# Fitting a nanobody to a bacterial cupin

The surface this nanobody covers on its target, a bacterial cupin domain-containing protein, is mostly loop. It includes the N-terminus, a helix end with the glycine-rich turn after it, and a nonpolar stretch near the C-terminus.

Target: MKMTTTVKNAALDGSDFAPGLREYFEYRDTGVKEATGGMYAAHVIRAVAGKEVEPLWHTHTVGFQLFFVLQGWVEFEYEDIGVVRLEKGGSAFQPPNVRHRELRHSDDLEVLEIVSPAAFATSIVEEK

Starting nanobody: EVQLVESGGGLVQAGGSLRLSCVASGITLSDRAMAWYRQPPGNERDWVATIMDDYTRYADSVKGRFTVSRDNAKNTLYLQMNSLEPEDTATYYCWDALDEIWGQGTLVTVSS

This is the structural model for those sequences.
């Protein structure tokens, strides 16, 4: 199957966001997963105002994972580097299986997430 | 119904080679990215390799030693593993990255 050029503009009213697994985030699809047959995925993630994060430690079985903050801010805690705050224009690369958690975020947070492969497992892990 | 069935695991000496197979039914492997993962004893699953058409990506720990490939006529994904090390000991899983389907796994044990 050959990858094809895919173009999607955002809806001006935000109607193209959909709920995901976590009640505090919604996701806007970019079409990359389908266009690449699952080699890559890219989503815009936005905060649902008034919902709070449950800061559980996680790992992901990604090969590649990048966050890039489009709006607002988010605070992560990584086992290896501690607590970090990302603001607009900030980015985080997460290696495979790094233990991390989200502590908090602004109500207006929007983040681009790029992953490869497009789907991966998430495991909740014990705090060290 | 989608099924992924891995085979070809076994006991092999360090420095040896082994080829794993993953036979798919209910999907066409050439339509999507497929991946290999491995789970060492007592550890999390680790990504090993991904293939989509002629595009391949490898974890740094296996680059140059492992090769992912497929045979579209047999709807089968392969992982050729060369220069095996004891650290390669794991259960190896086939993964359909588009539909999020795991196989049952095949155990590879590399003895020193």
């Amino acid at each position: 199957m050959k990858m094809t050029t895919t173009v999607k503009n955002a809806a001006l009213d935000g109607s193209d966001f959909a709920p995901g697994l976590r009640e505090y985030f919604e996701y806007r699809d970019t079409g990359v997963k389908e266009a690449t047959g699952g080699m890559y995925a890219a989503h815009v993630i936005r905060a649902v105002a008034g919902k709070e994060v449950e800061p559980l430690w996680h790992t992901h079985t990604v090969g590649f994972q990048l966050f890039f903050v489009l709006q607002g801010w988010v605070e992560f805690e990584y086992e290896d580097i501690g607590v970090v705050r990302l603001e607009k224009g900030g980015s985080a690369f997460q290696p495979p299986n790094v233990r991390h958690r989200e502590l908090r975020h602004s109500d207006d947070l929007e983040v681009l997430e790029i992953v490869s492969p497009a789907a991966f497992a998430t495991s909740i892990v014990e705090e060290k | 119904e989608v099924q992924l069935v891995e085979s070809g695991g076994g006991l092999v000496q360090a420095g040896g080679s082994l080829r794993l197979s993953c036979v798919a039914s209910g999907i066409t492997l050439s339509d999507r990215a497929m991946a290999w993962y491995r789970q060492p004893p007592g550890n999390e699953r680790d990504w090993v390799a991904t293939i989509m058409d002629d595009y391949t990506r490898y974890a740094d720990s296996v680059k140059g030693r492992f090769t992912v490939s497929r045979d579209n006529a047999k709807n089968t994904l392969y992982l050729q593993m060369n220069s095996l090390e004891p650290e390669d000991t794991a259960t190896y899983y086939c993964w359909d990255a588009l539909d999020e389907i795991w196989g049952q796994g095949t155990l590879v044990t590399v003895s020193s």

Every structure and binding outcome here comes from computation rather than experiment. Numbering is sequential along each chain, and mutations are always in the nanobody.

## Y55S+E100K

Problem: In predicted binding, is this mutant an improvement or a regression from the starting design?

Solution: A regression. Originally, Y55 rests against target M3, while E100 forms a salt bridge with target K33 and touches A119. The mutant cannot be placed reliably. Lysine may repel target K33, but neither mutation is tested alone.

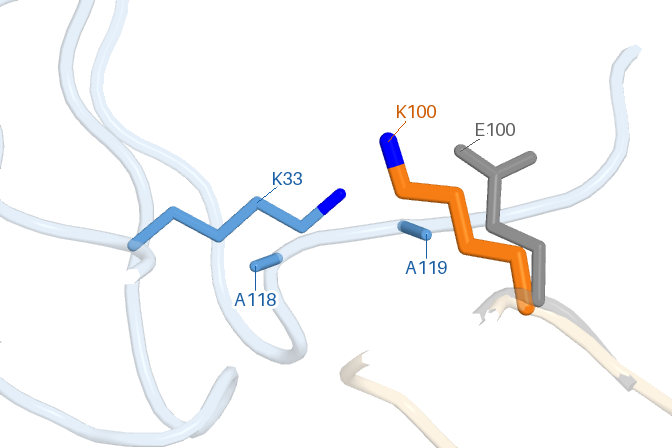
E100K overlaid on the earlier pose, with the old side chain gray, the new one orange and target K33, A118 and A119 blue. Each close-up shows one of several predicted models, with close polar atoms joined by dashes; only those that persist from model to model count as bonds in the text.

## S30K+A33S

Problem: This mutant and the starting design are predicted to bind about equally. True or false?

Solution: False; the mutant is predicted to bind worse. S30 and A33 make backbone hydrogen bonds to target M1 and G37, respectively. The new pose is uncertain, though a polar serine may fit poorly where A33 meets target G38 and M39.

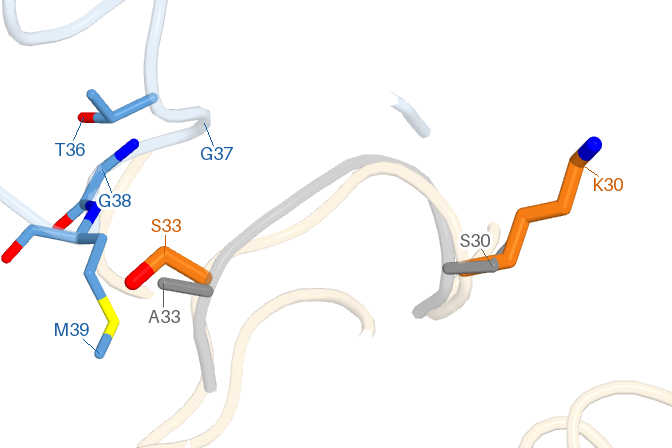
S30K+A33S overlaid on the earlier pose, beside target T36, G37, G38 and M39.

## M52A

Problem: How does M52A alter the modelled interaction?

Solution: It leaves it essentially unaltered, and is not kept. In CDR2, M52 touches target M1, M3, T36, G37 and M39, whereas alanine reaches only M39. The contacts do not explain why this costs so little.

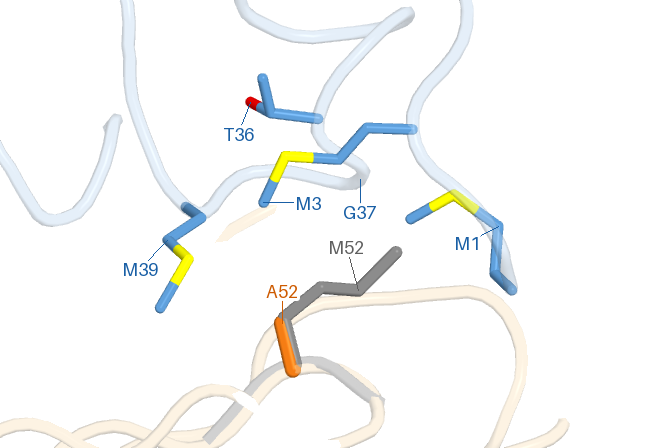
M52A beside target M1, M3, T36, G37 and M39.

## D31G+Y55R

Problem: How does this mutant stack up against the starting design on predicted binding?

Solution: Behind it. D31 only grazes target M1 and G37, while Y55 lies against target M3. No dependable pose emerges; glycine may loosen CDR1, or arginine may be a poorer partner for methionine.

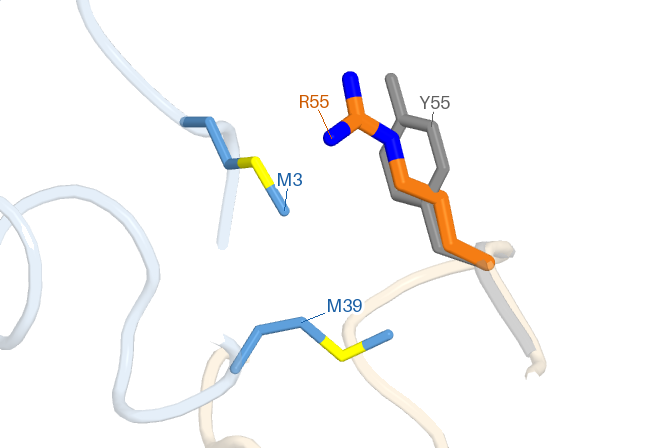
Y55R overlaid on the earlier pose, near target M3 and M39.

## E100I

Problem: Should E100I count as a predicted gain of binding?

Solution: No, it is predicted to lose binding. Its new contacts are uncertain, but isoleucine cannot keep CDR3's salt bridge to target K33, which probably matters in this design.

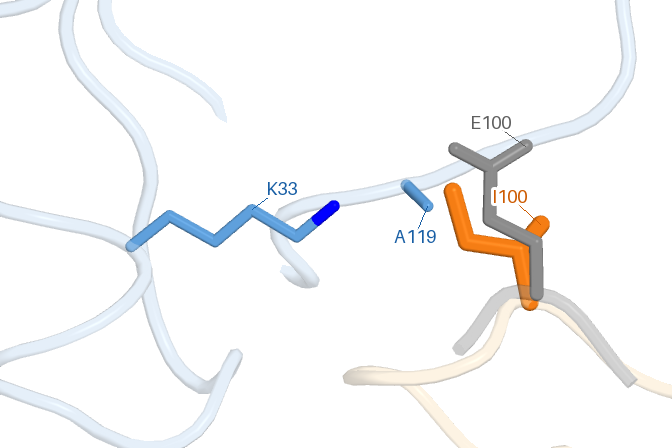
E100I overlaid on the earlier pose, near target K33 and A119.

## R32D+R57M

Problem: Does modelled binding improve or regress with this pair?

Solution: It regresses. R32 merely brushes target G37, as R57 does target M39 and Y40, and the mutant has no clear pose. Such light contacts explain little, though the shift toward negative charge may contribute.

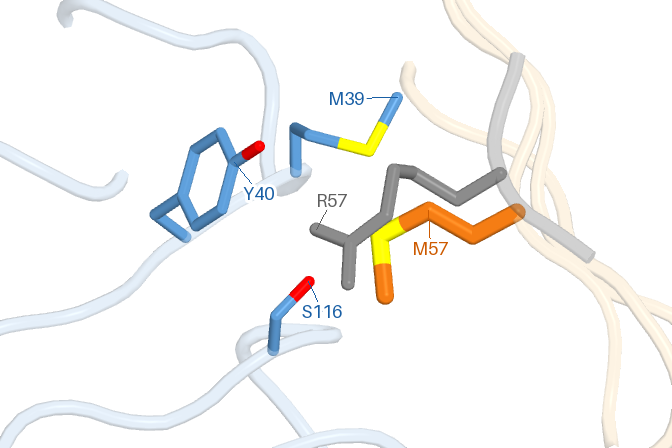
R57M near target M39, Y40 and S116.

## D31L+D53I

Problem: This pair leaves predicted binding about the same. True or false?

Solution: False; predicted binding is worse. D31 is peripheral, but D53 lies against target M1 and hydrogen-bonds to its backbone. An isoleucine side chain cannot make that bond, a possible cause, although the new geometry is unresolved.

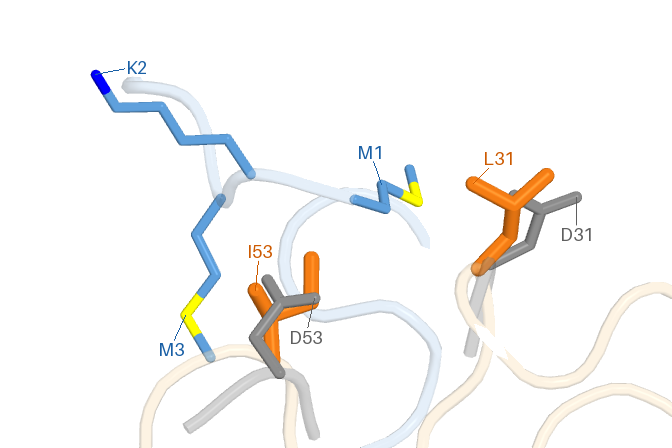
D31L+D53I overlaid on the earlier pose, beside target M1, K2 and M3.

## D53M

Problem: What does D53M do to the computed interaction?

Solution: It diminishes it, so the starting design remains the best design so far. The pose is again uncertain, but this lone mutation suggests that nonpolar bulk cannot replace aspartate's hydrogen bond to target M1.

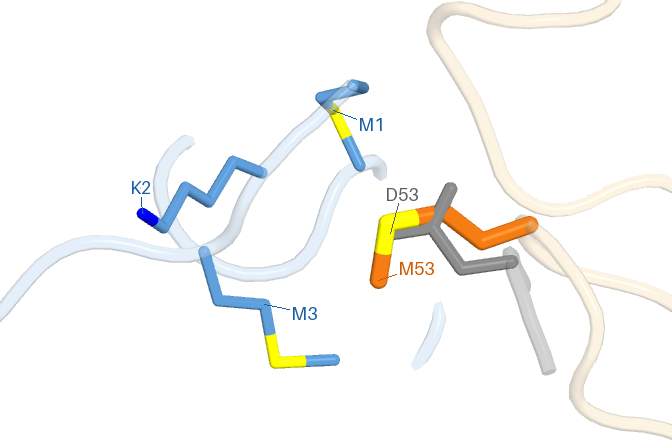
D53M beside target M1, K2 and M3.

## T50I+M52Y

Problem: Where does this mutant stand against the starting design on predicted binding?

Solution: Ahead of it, and both mutations carry forward. I50 keeps target M39 and adds P117, plausibly because isoleucine suits these nonpolar neighbours. Y52 covers much the same patch as methionine and hydrogen-bonds to the backbone of target M1, while D53 loses its bond there. R57 gains a hydrogen bond to target S116. The credit cannot be divided between the mutations.

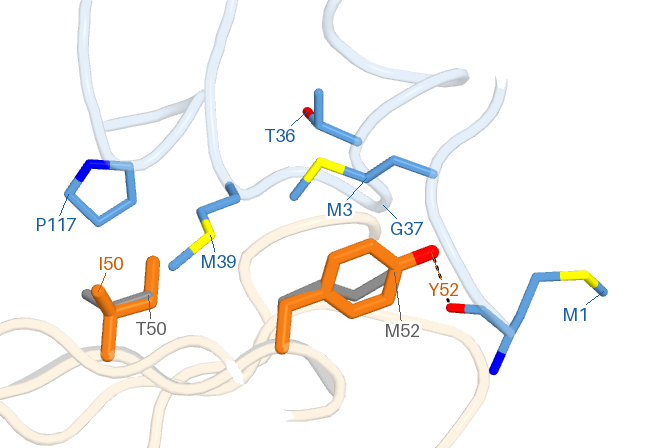
T50I+M52Y among target M1, M3, T36, G37, M39 and P117.

## D31N+Y52W

Problem: Is this mutant expected to gain binding over the best design so far?

Solution: No, it is expected to lose binding. D31 hardly meets the target, whereas Y52 hydrogen-bonds to target M1. Tryptophan is larger and lacks the hydroxyl, so it may fit badly, but no reliable pose confirms this.

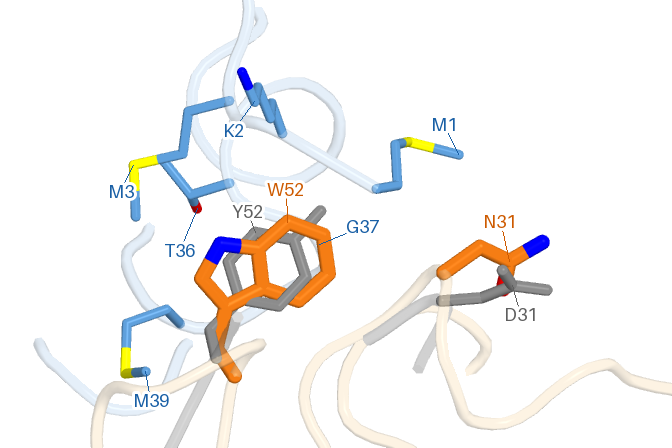
D31N+Y52W near target M1, K2, M3, T36, G37 and M39.

## R32K+A33L

Problem: Is this pair a predicted improvement or regression?

Solution: A large regression. R32 only skims target G37, but A33 bonds to that residue backbone to backbone and nestles against target G38 and M39. Leucine may crowd this close approach, although the mutant's placement is uncertain.

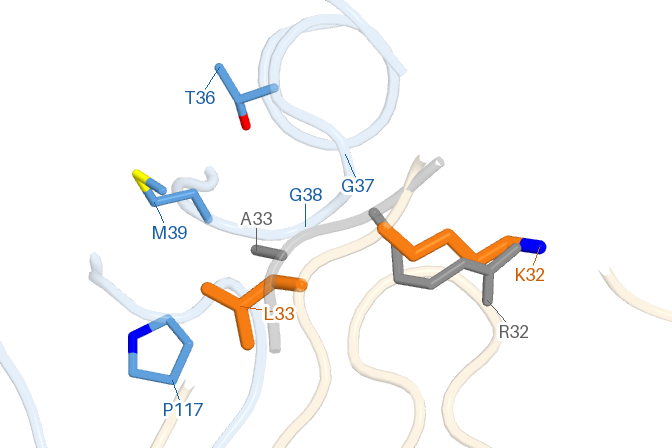
R32K+A33L near target T36, G37, G38, M39 and P117.

## R32F+I50F

Problem: This mutant matches the best design so far in modelled binding. True or false?

Solution: False; it is far worse. R32 has little contact to lose, while I50 fits against target M39 and P117. With no trustworthy new pose, one guess is that phenylalanine overfills that space.

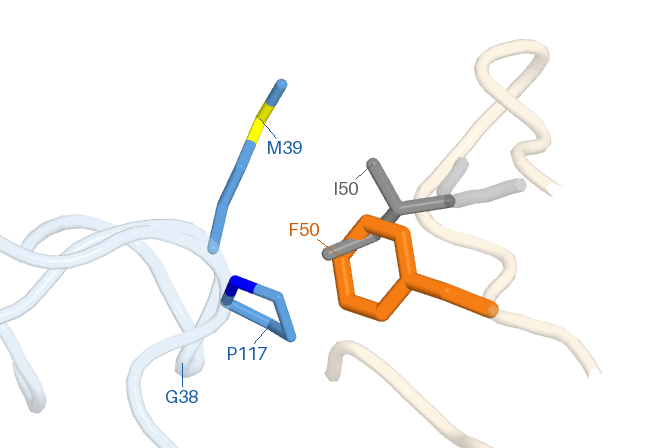
I50F beside target G38, M39 and P117.

## L98F

Problem: How does L98F change the predicted interaction?

Solution: It enhances it, and is kept. In CDR3, F98 preserves leucine's backbone hydrogen bond to target K33 and its contacts with K33 and G37, and also reaches target E34. The broad ring probably covers the helix end more fully.

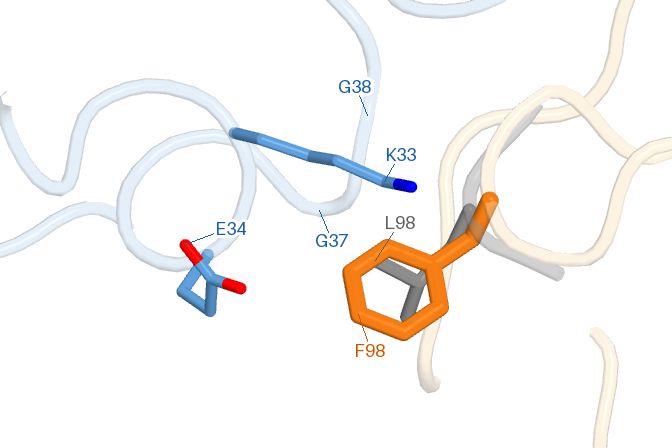
L98F beside target K33, E34, G37 and G38.

## R57T+W95F

Problem: How does this mutant compare with the best design so far on computed binding?

Solution: It comes out ahead, and both mutations stay. T57 gives up arginine's hydrogen bond to target S116 and only grazes target M39 and Y40. F95 still touches target A119 but loses tryptophan's hydrogen bond to its backbone, which now bonds to the backbone of binder A97. The smaller side chains may let CDR3 settle closer, though neither is tested alone.

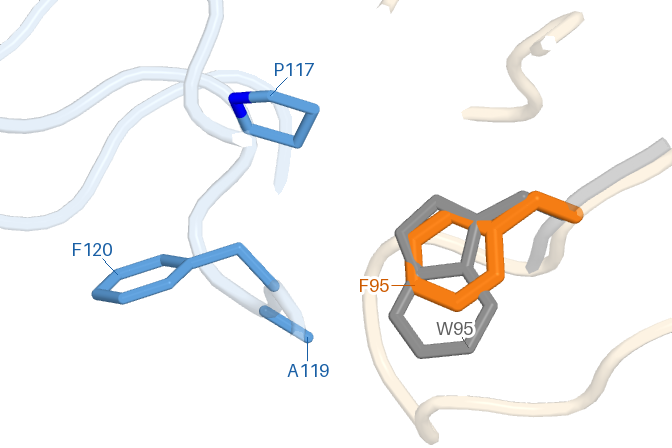
W95F beside target P117, A119 and F120.

## Y52I+D54Y

Problem: Should this pair be considered a predicted gain of binding?

Solution: No, it is a predicted loss. I52 lacks tyrosine's contact with target M1, and position 54 makes no lasting contact either way. D53 also leaves target M1, and A97 loses its bond to target A119. A new backbone bond from S30 to target M1 apparently fails to compensate.

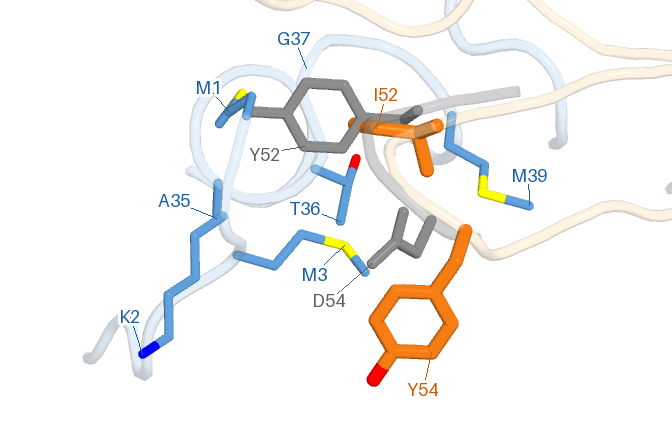
Y52I+D54Y near target M1, K2, M3, A35, T36, G37 and M39.

## A97M

Problem: In modelled binding, is A97M an improvement or a regression?

Solution: A large regression. Methionine keeps the backbone bond to target A119 and reaches P117. However, binder A33 loses contact with target G38, and framework Y37 loses both its packing and its hydrogen bond with target T61. The added bulk seems to wedge the surfaces apart.

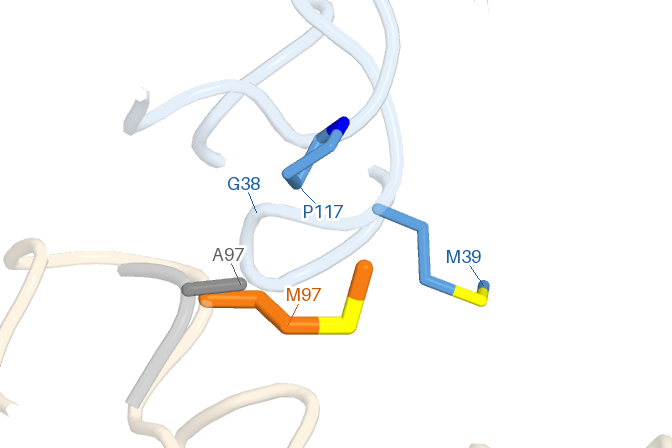
A97M beside target G38, M39 and P117.

## I50T+F98L

Problem: Restoring these starting residues leaves predicted binding about equal. True or false?

Solution: False; predicted binding is far worse. T50 loses target P117, L98 loses target E34, and A97 loses its bond to target A119, although framework E44 gains a hydrogen bond to target T59. This supports the joint value of I50 and F98.

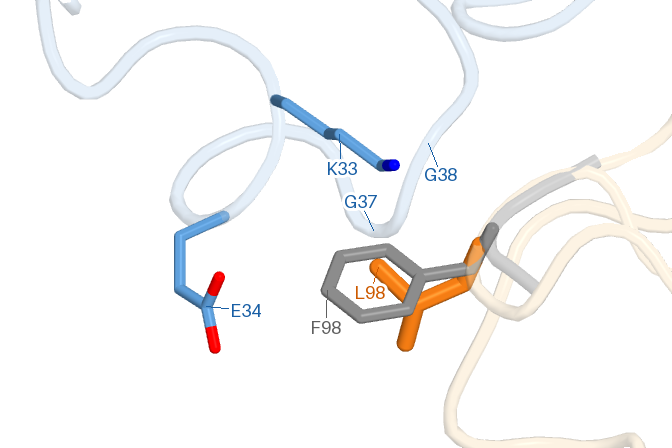
F98L beside target K33, E34, G37 and G38.

## E100L

Problem: How does E100L affect the computed interaction?

Solution: It leaves it about the same, and is not kept. Leucine retains target A119 and adds F120, while binder A97 meets target P117. By now E100 has no salt bridge to target K33, which may explain why this mutation is tolerated when the earlier E100I is not.

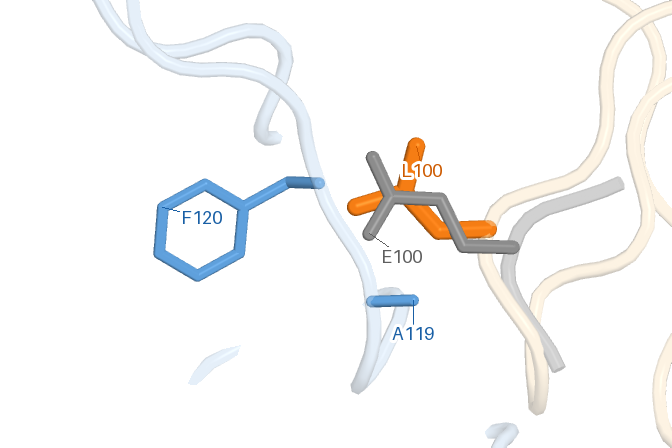
E100L beside target A119 and F120.

## What this target wants

The best design overall carries T50I+M52Y+R57T+W95F+L98F. It is predicted to bind far better than the start, with a confidently modelled interface.

Final nanobody: EVQLVESGGGLVQAGGSLRLSCVASGITLSDRAMAWYRQPPGNERDWVAIIYDDYTTYADSVKGRFTVSRDNAKNTLYLQMNSLEPEDTATYYCFDAFDEIWGQGTLVTVSS

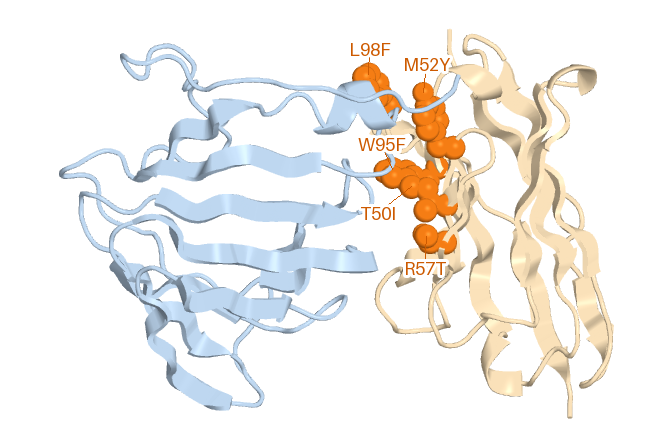
The final complex, with the target pale blue, the nanobody pale orange and the mutated side chains as orange spheres.

The predictions favor nonpolar and aromatic side chains of well-matched size: I50 against target M39 and P117, Y52 between the target's N-terminus and glycine-rich turn, and F98 over target K33 and E34. They also favor F95 against target A119, tested only together with T57.

Small residues are favored at binder positions 33 and 97, whose backbones hydrogen-bond to target G37 and A119. The framework adds hydrogen bonds from Y37 to target T61 and from R45 and D46 to target N97.

The predictions argue against extra bulk at 33 and 97 and, from paired mutations only, against phenylalanine at 50, tryptophan or isoleucine at 52, and replacing Y55. They favor keeping D53 beside the target's N-terminus, and keeping E100 wherever it pairs with target K33.